# Reading antibody mutations against a single-stranded DNA-binding protein

The target is a bacterial single-stranded DNA-binding protein, which protects exposed DNA during replication and repair. The site combines a helix, neighboring strands and nearby loops, and the binder is an antibody Fv.

Target sequence: MSRGLNKVQIIGHLGKDPEMRYTPSGKPVTTFTVAVSRTWNNAEGEKRSETEWFNVVTWGNLAEICKQYLVKGKQVYIEGHLKTRSWDDKEKEGVKHYRVEIVANEMMMLGDRRDSNNQTHEAETSSADALNTAVEDDFPF

Starting binder: VH: QVQLVQSGAEVKKPGASVKVSCKAFGYTFDFYFIHWVRQAPGQGLEWVGWIFPDNGKTRYAQKFQGRVTMTRDTSISTAYMELSRLRSDDTAVYYCARSRFGSSGRLDSWGQGTMVTVSS VL: DIQMTQSPSSVSASVGDRVTIACQASQYIMINLNWYQQRPGKAPQLLIYAASNLHSGVPSRFSGSGSGTDFTLTINSLQPEDFATYYCQQSFELPLTFGGGTKLEIK

Structure prediction before any mutation:
Amino acid sequence: MSRGLNKVQIIGHLGKDPEMRYTPSGKPVTTFTVAVSRTWNNAEGEKRSETEWFNVVTWGNLAEICKQYLVKGKQVYIEGHLKTRSWDDKEKEGVKHYRVEIVANEMMMLGDRRDSNNQTHEAETSSADALNTAVEDDFPF
Amino acid sequence: QVQLVQSGAEVKKPGASVKVSCKAFGYTFDFYFIHWVRQAPGQGLEWVGWIFPDNGKTRYAQKFQGRVTMTRDTSISTAYMELSRLRSDDTAVYYCARSRFGSSGRLDSWGQGTMVTVSS
Amino acid sequence: DIQMTQSPSSVSASVGDRVTIACQASQYIMINLNWYQQRPGKAPQLLIYAASNLHSGVPSRFSGSGSGTDFTLTINSLQPEDFATYYCQQSFELPLTFGGGTKLEIK
Repeated sequence: MSRGLNKVQIIGHLGKDPEMRYTPSGKPVTTFTVAVSRTWNNAEGEKRSETEWFNVVTWGNLAEICKQYLVKGKQVYIEGHLKTRSWDDKEKEGVKHYRVEIVANEMMMLGDRRDSNNQTHEAETSSADALNTAVEDDFPF
Repeated sequence: QVQLVQSGAEVKKPGASVKVSCKAFGYTFDFYFIHWVRQAPGQGLEWVGWIFPDNGKTRYAQKFQGRVTMTRDTSISTAYMELSRLRSDDTAVYYCARSRFGSSGRLDSWGQGTMVTVSS
Repeated sequence: DIQMTQSPSSVSASVGDRVTIACQASQYIMINLNWYQQRPGKAPQLLIYAASNLHSGVPSRFSGSGSGTDFTLTINSLQPEDFATYYCQQSFELPLTFGGGTKLEIK
């Protein structure tokens, strides 16, 4: 039996408002980014922090729900699996681009709505722009 | 403890309407979809539709569009399904069930069912 | 609408046996598949969600696998309480649709 485990769970904040699109077959897809921060102390006791940005892709019913209920800055729990997308460079032959996405099956809104309104305007905008390009290459069949 | 309690069995004649209730206990009613699923005697399960209690929005299976109305009263944590112009093939047990929004429609708690019999 | 096909429609088995039930979707649904157990005269109960996750309180002898269009429910070491009807259900798009059911009977 050829089985692996590909499960991901994250908690973080949306980097931008969700964007919904439809495939040629009419299936809804909603994308957004999630910023996940961690902190630690280095060997010298100094506090460090790092933020990781995730592309989240949702399909079908979940896509409609995410589009309707999520906004930039909202804290969410996301559960799903990783999918690496690739595509060829449009001008340079032999050059490929890659993007890792979380294909979500589960979403839970966390936190207070007032708090989410205050958290989002600067950091996530630039990351959202960088990540938005790959969604158009990942249409399901 | 999460529990969905439905109204009692109904016997109706063809052409009549039936309204089944589903009262929720043990959780925040507003934020879980309430689905209605029916099962004809000896048959499988058929989704009728859902309502989101927070805003009252509904979706119905096409087969029932125009004959079913789903409503709720959030003050008493109760959902309703009304099915009109009843036919004999509407004879079934009608279940309410909930799903948390964001769960992709998994039905994690079910009512006990309400038998609706349509006969002349 | 997405059609869900279960096989077999019934299975006879003994306590302690391993049983596998198949469910096929008419189109790609990713892992948006749930399994329910229904005992006679009772409402269905959720067993597995998202193809492979056990619902809270479900014994570890139940397992699910699959993605895309082909899914299986496996029951290892059947117990007397497992004799029931099992349904798969897709949650990828509305209307939600169920398989025809698999009745598991004692041999």

The target's helix presents N61, E64, I65, Q68 and Y69, while its strands supply K27, W59 and the stretch from V103 to M109. Binder residues are marked HC (heavy chain) or LC (light chain), and unmarked residues belong to the target. Numbering runs sequentially along each chain.

All structures here are computed models, and all binding outcomes are predictions rather than measurements. Each round mutates the parent sequence, the best design so far, and is judged against it.

## Round 1: HC G102I

Problem: HC G102, in CDR-H3, forms a backbone-to-backbone hydrogen bond with target M107. How does HC G102I look for predicted binding?

Solution: Very poor; predicted binding deteriorates sharply, and the parent sequence stays. The variant cannot be placed reliably on the target. Glycine probably lets the backbones approach so closely that little room remains for a side chain.

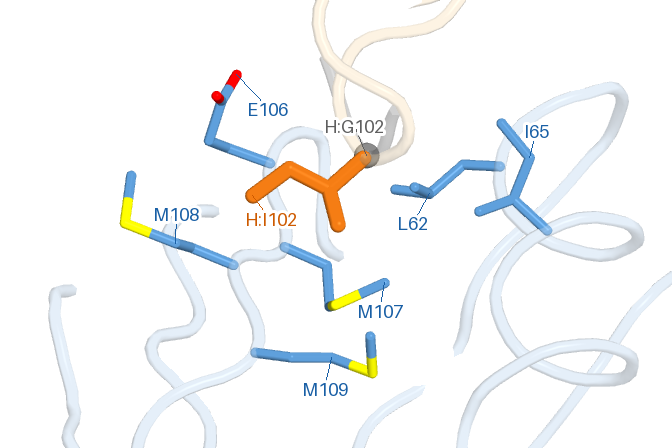
HC G102I laid onto the parent's pose, with the old residue gray, the new one orange, and target L62, I65 and E106 to M109 blue. Here and below, any dashes link polar atoms that lie close in one sampled model; the description keeps to bonds found in a majority of the models.

## Round 2: LC F92T

Problem: LC F92, in CDR-L3, rests against target W59 and shares a backbone hydrogen bond with N61. Is the binder with LC F92T predicted to be weaker or stronger?

Solution: Much weaker in the prediction, so the mutation is dropped. No dependable pose emerges to explain why. One possibility is that threonine, which branches close to the backbone, distorts the loop where it meets N61.

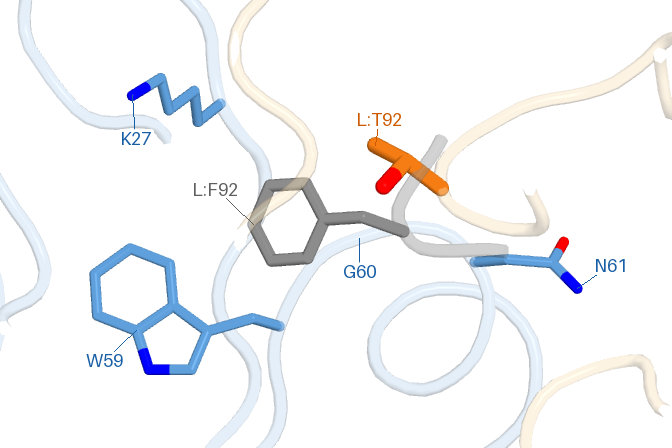
LC F92T with target K27, W59, G60 and N61.

## Round 3: HC F101V

Problem: HC F101, in CDR-H3, touches target I65, Y69, M107 and M109. Does the HC F101V variant gain or lose predicted affinity?

Solution: It gains predicted affinity and becomes the parent sequence. Valine keeps only the M109 contact in this model. The phenyl ring may crowd the space between helix and strand, where a smaller hydrophobic group sits more easily. Touching more residues need not mean fitting better.

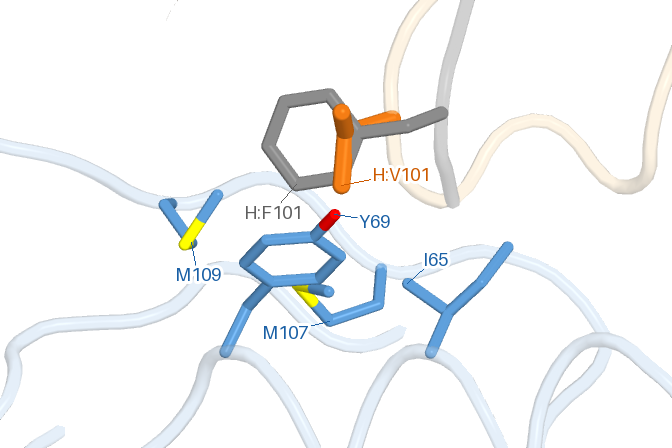
HC F101V with target I65, Y69, M107 and M109.

## Round 4: HC F31R

Problem: HC F31, in CDR-H1, lies against target R113. If HC F31R were adopted, would it be worth keeping?

Solution: Yes, predicted binding improves, and the mutation is carried forward. The arginine sits near the likewise positive R113, so its local contact does not explain the gain. Elsewhere, LC Y28 and LC M30 now reach target F141, which may contribute.

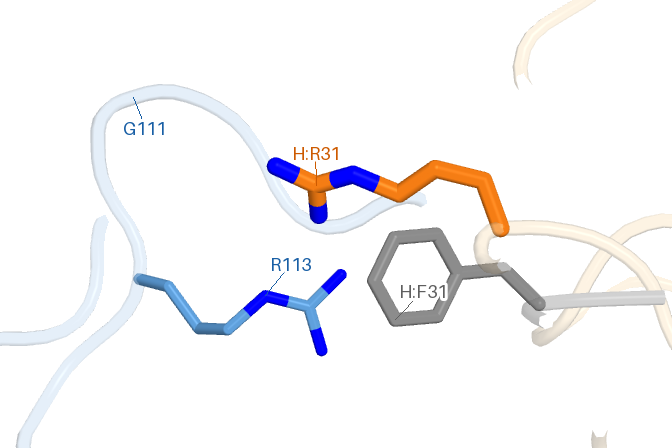
HC F31R with target G111 and R113.

## Round 5: LC Y28W and LC I31V

Problem: In CDR-L1, LC Y28 contacts target F141 and LC I31 contacts N105. How do LC Y28W and LC I31V look together?

Solution: Unremarkable, with predicted binding about unchanged, so the parent sequence stands. LC W28 leans on W59, and LC V31 still meets N105. LC M30 gains N105 but loses W59 and F141. These exchanges may balance out, though neither mutation is tested alone.

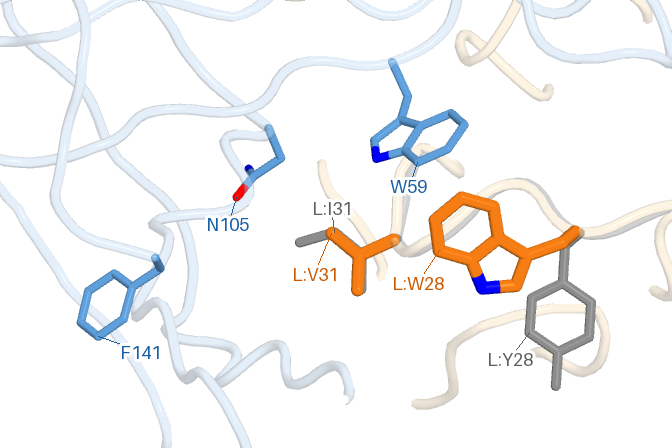
LC Y28W and LC I31V with target W59, N105 and F141.

## Round 6: LC M30W

Problem: LC M30, in CDR-L1, nestles against target W59, V103 and F141. Weaker or stronger: the modeled binder with LC M30W?

Solution: Weaker by prediction, so methionine stays. Tryptophan retains F141 but trades W59 and V103 for H81, A104 and N105. A flexible methionine probably follows this surface better than a broad, rigid ring system.

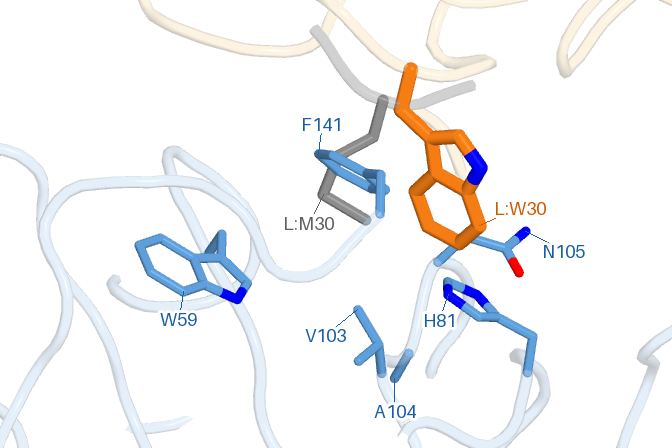
LC M30W with target W59, H81, V103, A104, N105 and F141.

## Round 7: HC F33Y and HC F52N

Problem: HC F33, in CDR-H1, sits on target I65, and HC F52, in CDR-H2, sits on Y69. Does a variant with HC F33Y and HC F52N gain or lose predicted affinity?

Solution: It loses a great deal of predicted affinity and is set aside. Its pose is too uncertain to interpret. Tyrosine's hydroxyl may be unwelcome beside the nonpolar I65, or asparagine may be too short to engage Y69; the pair does not separate these possibilities.

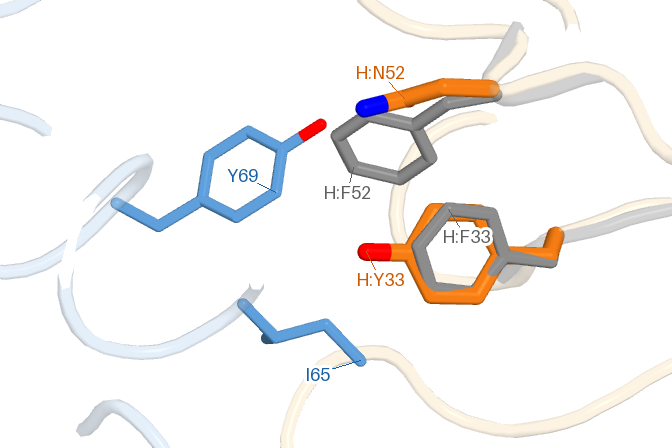
HC F33Y and HC F52N laid onto the parent's pose, with target I65 and Y69.

## Round 8: HC F52Q and LC Q27D

Problem: HC F52 rests on target Y69, while LC Q27, in CDR-L1, hydrogen-bonds to target K27. Would HC F52Q and LC Q27D be worth keeping?

Solution: Yes, computed binding improves, and both enter the parent sequence. HC Q52 hydrogen-bonds to Q68 and Y69, and LC D27 forms a salt bridge with K27. HC D54 also gains packing and a hydrogen bond with Y69, and HC R31 is no longer close to R113. Glutamine plausibly suits the helix's polar groups, and aspartate complements the lysine's charge, but neither can take the credit alone.

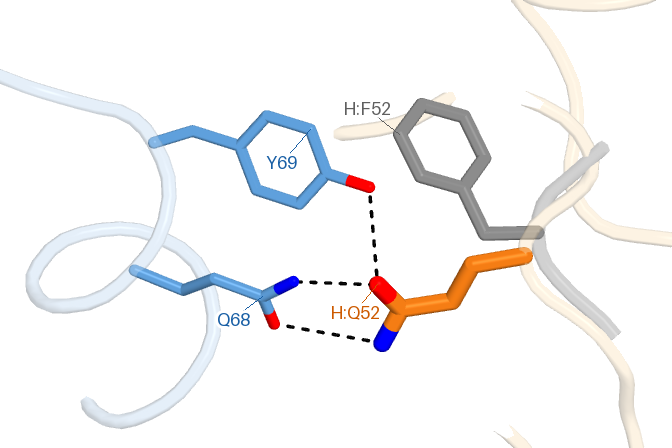
HC F52Q with target Q68 and Y69.

## Round 9: LC E93T

Problem: LC E93, in CDR-L3, also forms a salt bridge with target K27. How does LC E93T look for predicted binding?

Solution: Much the same in the prediction, and the parent sequence is retained. Threonine makes no lasting contact with the target. With LC D27 already pairing with K27, another acid may add little.

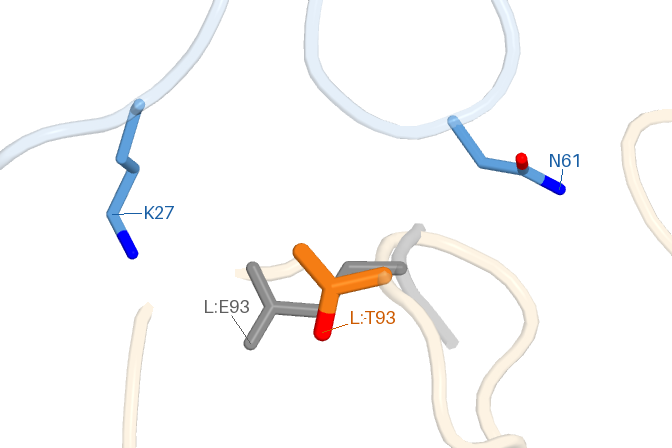
LC E93T with target K27 and N61.

## Round 10: HC G102N

Problem: HC G102 pairs its backbone with that of target M107. Is binding expected to be weaker or stronger with HC G102N?

Solution: Far weaker, the model predicts, so glycine remains. The pose shifts, and asparagine only grazes target D137. HC R100 loses its salt bridge to E106 and its hydrogen bond to M107, while HC W50 leaves I65. Since polar and nonpolar replacements both fare badly, the likely issue is space or backbone shape.

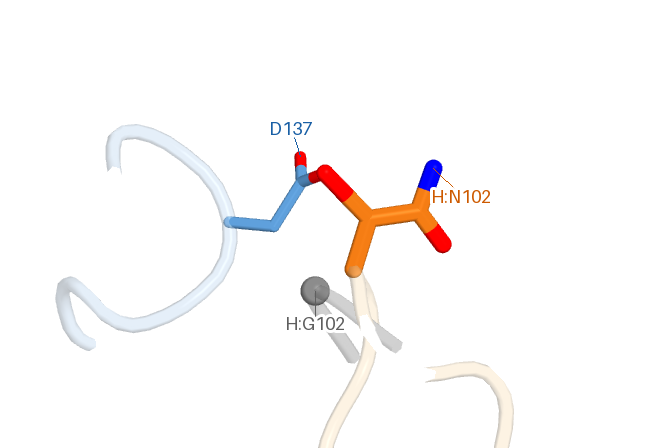
HC G102N with target D137, the parent binder laid onto the new pose.

## Round 11: LC F92Q

Problem: LC F92 now touches target W59 and G60, alongside its backbone bond to N61. Does the LC F92Q variant gain or lose predicted affinity?

Solution: Neither; predicted affinity is about unchanged, and phenylalanine stays. Glutamine gives up the packing but preserves the N61 bond. LC M30 also loses W59, and HC R31 is again near R113. The ring thus appears dispensable, which suggests that threonine's trouble lies in its effect on the backbone.

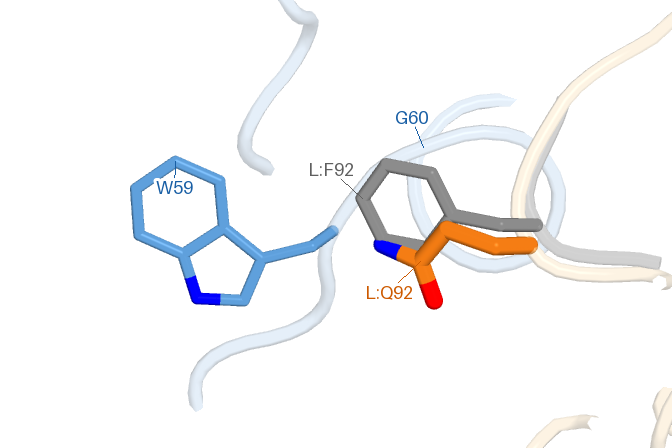
LC F92Q with target W59 and G60.

## Round 12: HC W50L

Problem: HC W50, in CDR-H2, leans on target I65. If HC W50L were adopted, would it be worth keeping?

Solution: Not especially; predicted binding barely changes, and the mutation is left behind. Leucine has no consistent target contact. The tryptophan's packing may be secondary, perhaps because HC F33 also covers I65.

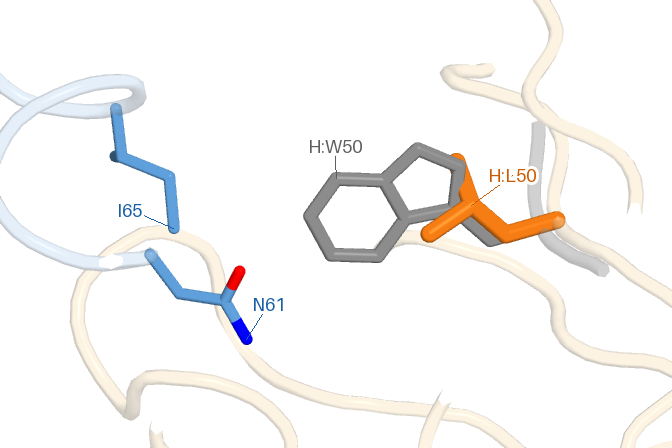
HC W50L with target N61 and I65.

## Round 13: HC D30G

Problem: HC D30, in CDR-H1, forms a salt bridge with target R113. What is the binding outlook for HC D30G?

Solution: Neutral, with predicted binding about level and the parent sequence unchanged. Glycine makes no stable contact, while HC Q52 gains packing against Y69. A salt bridge to a loop may be worth little if that loop is mobile and bathed in water.

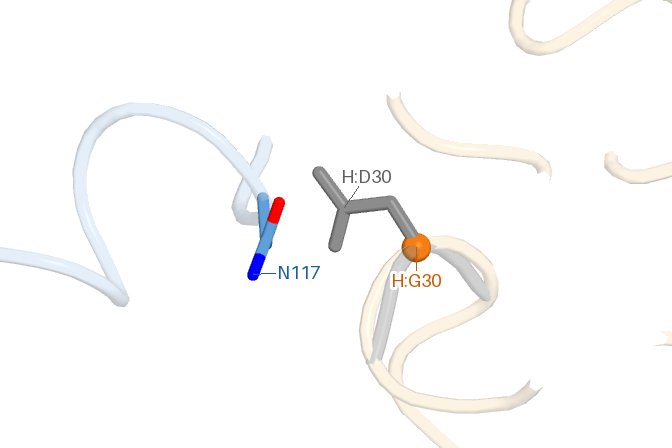
HC D30G with target N117, the parent binder laid onto the new pose.

## Round 14: HC D54M

Problem: HC D54, in CDR-H2, lies against target Y69 and hydrogen-bonds to it. Weaker or stronger: the modeled binder with HC D54M?

Solution: Neither, by prediction, so aspartate stays. Methionine touches Y69 without the hydrogen bond, and HC Q52 adds packing there too. Nonpolar contact may make up for the lost polar one.

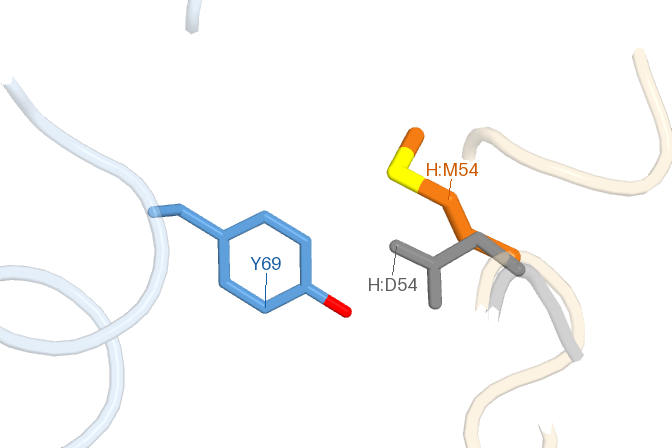
HC D54M with target Y69.

## The resulting design

The best design is the one from round 8, carrying HC F31R, HC F52Q, HC F101V and LC Q27D. It is predicted to bind far better than the start, and its interface is modeled with confidence.

Final binder: VH: QVQLVQSGAEVKKPGASVKVSCKAFGYTFDRYFIHWVRQAPGQGLEWVGWIQPDNGKTRYAQKFQGRVTMTRDTSISTAYMELSRLRSDDTAVYYCARSRVGSSGRLDSWGQGTMVTVSS VL: DIQMTQSPSSVSASVGDRVTIACQASDYIMINLNWYQQRPGKAPQLLIYAASNLHSGVPSRFSGSGSGTDFTLTINSLQPEDFATYYCQQSFELPLTFGGGTKLEIK

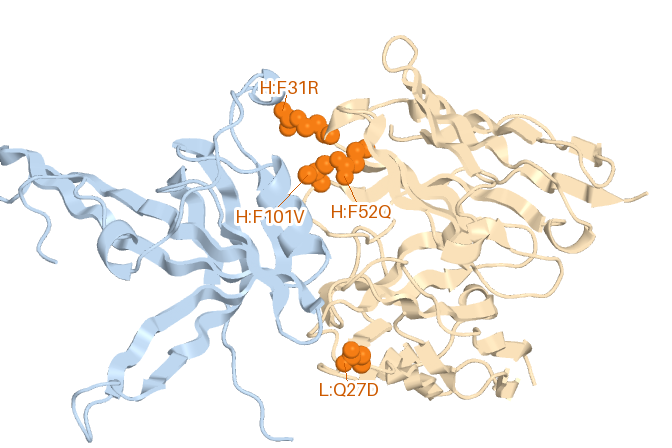
The whole final complex, with the target pale blue, the binder pale orange and the side chains that differ from the start as orange spheres.

## What this target wants from a binder

The predictions favor a CDR-H3 that lies close along the target strand. Glycine at HC 102 bonds to the M107 backbone, a compact hydrophobic residue at HC 101 meets M109 and Y69, and HC R100 and HC R106 pair with E106. Those arginines, like HC R59 opposite E64, are supported by modeled contacts but are never varied.

At the helix, the favored design keeps phenylalanine at HC 33 against I65 and Y69. Glutamine at HC 52, reaching Q68 and Y69, is favored jointly with an acid at LC 27 facing target K27. The light chain also does well with a flexible methionine at LC 30 beside W59, and with phenylalanine or glutamine at LC 92 preserving the backbone bond to N61. Arginine is preferred to phenylalanine at HC 31, for unclear reasons. HC 30, HC 50, HC 54 and LC 93 each tolerate the replacement tried, as do LC 28 and LC 31 together.

The predictions argue against a larger residue at HC 102, a bulky ring at HC 101 or LC 30, threonine at LC 92, and the combination of HC F33Y with HC F52N.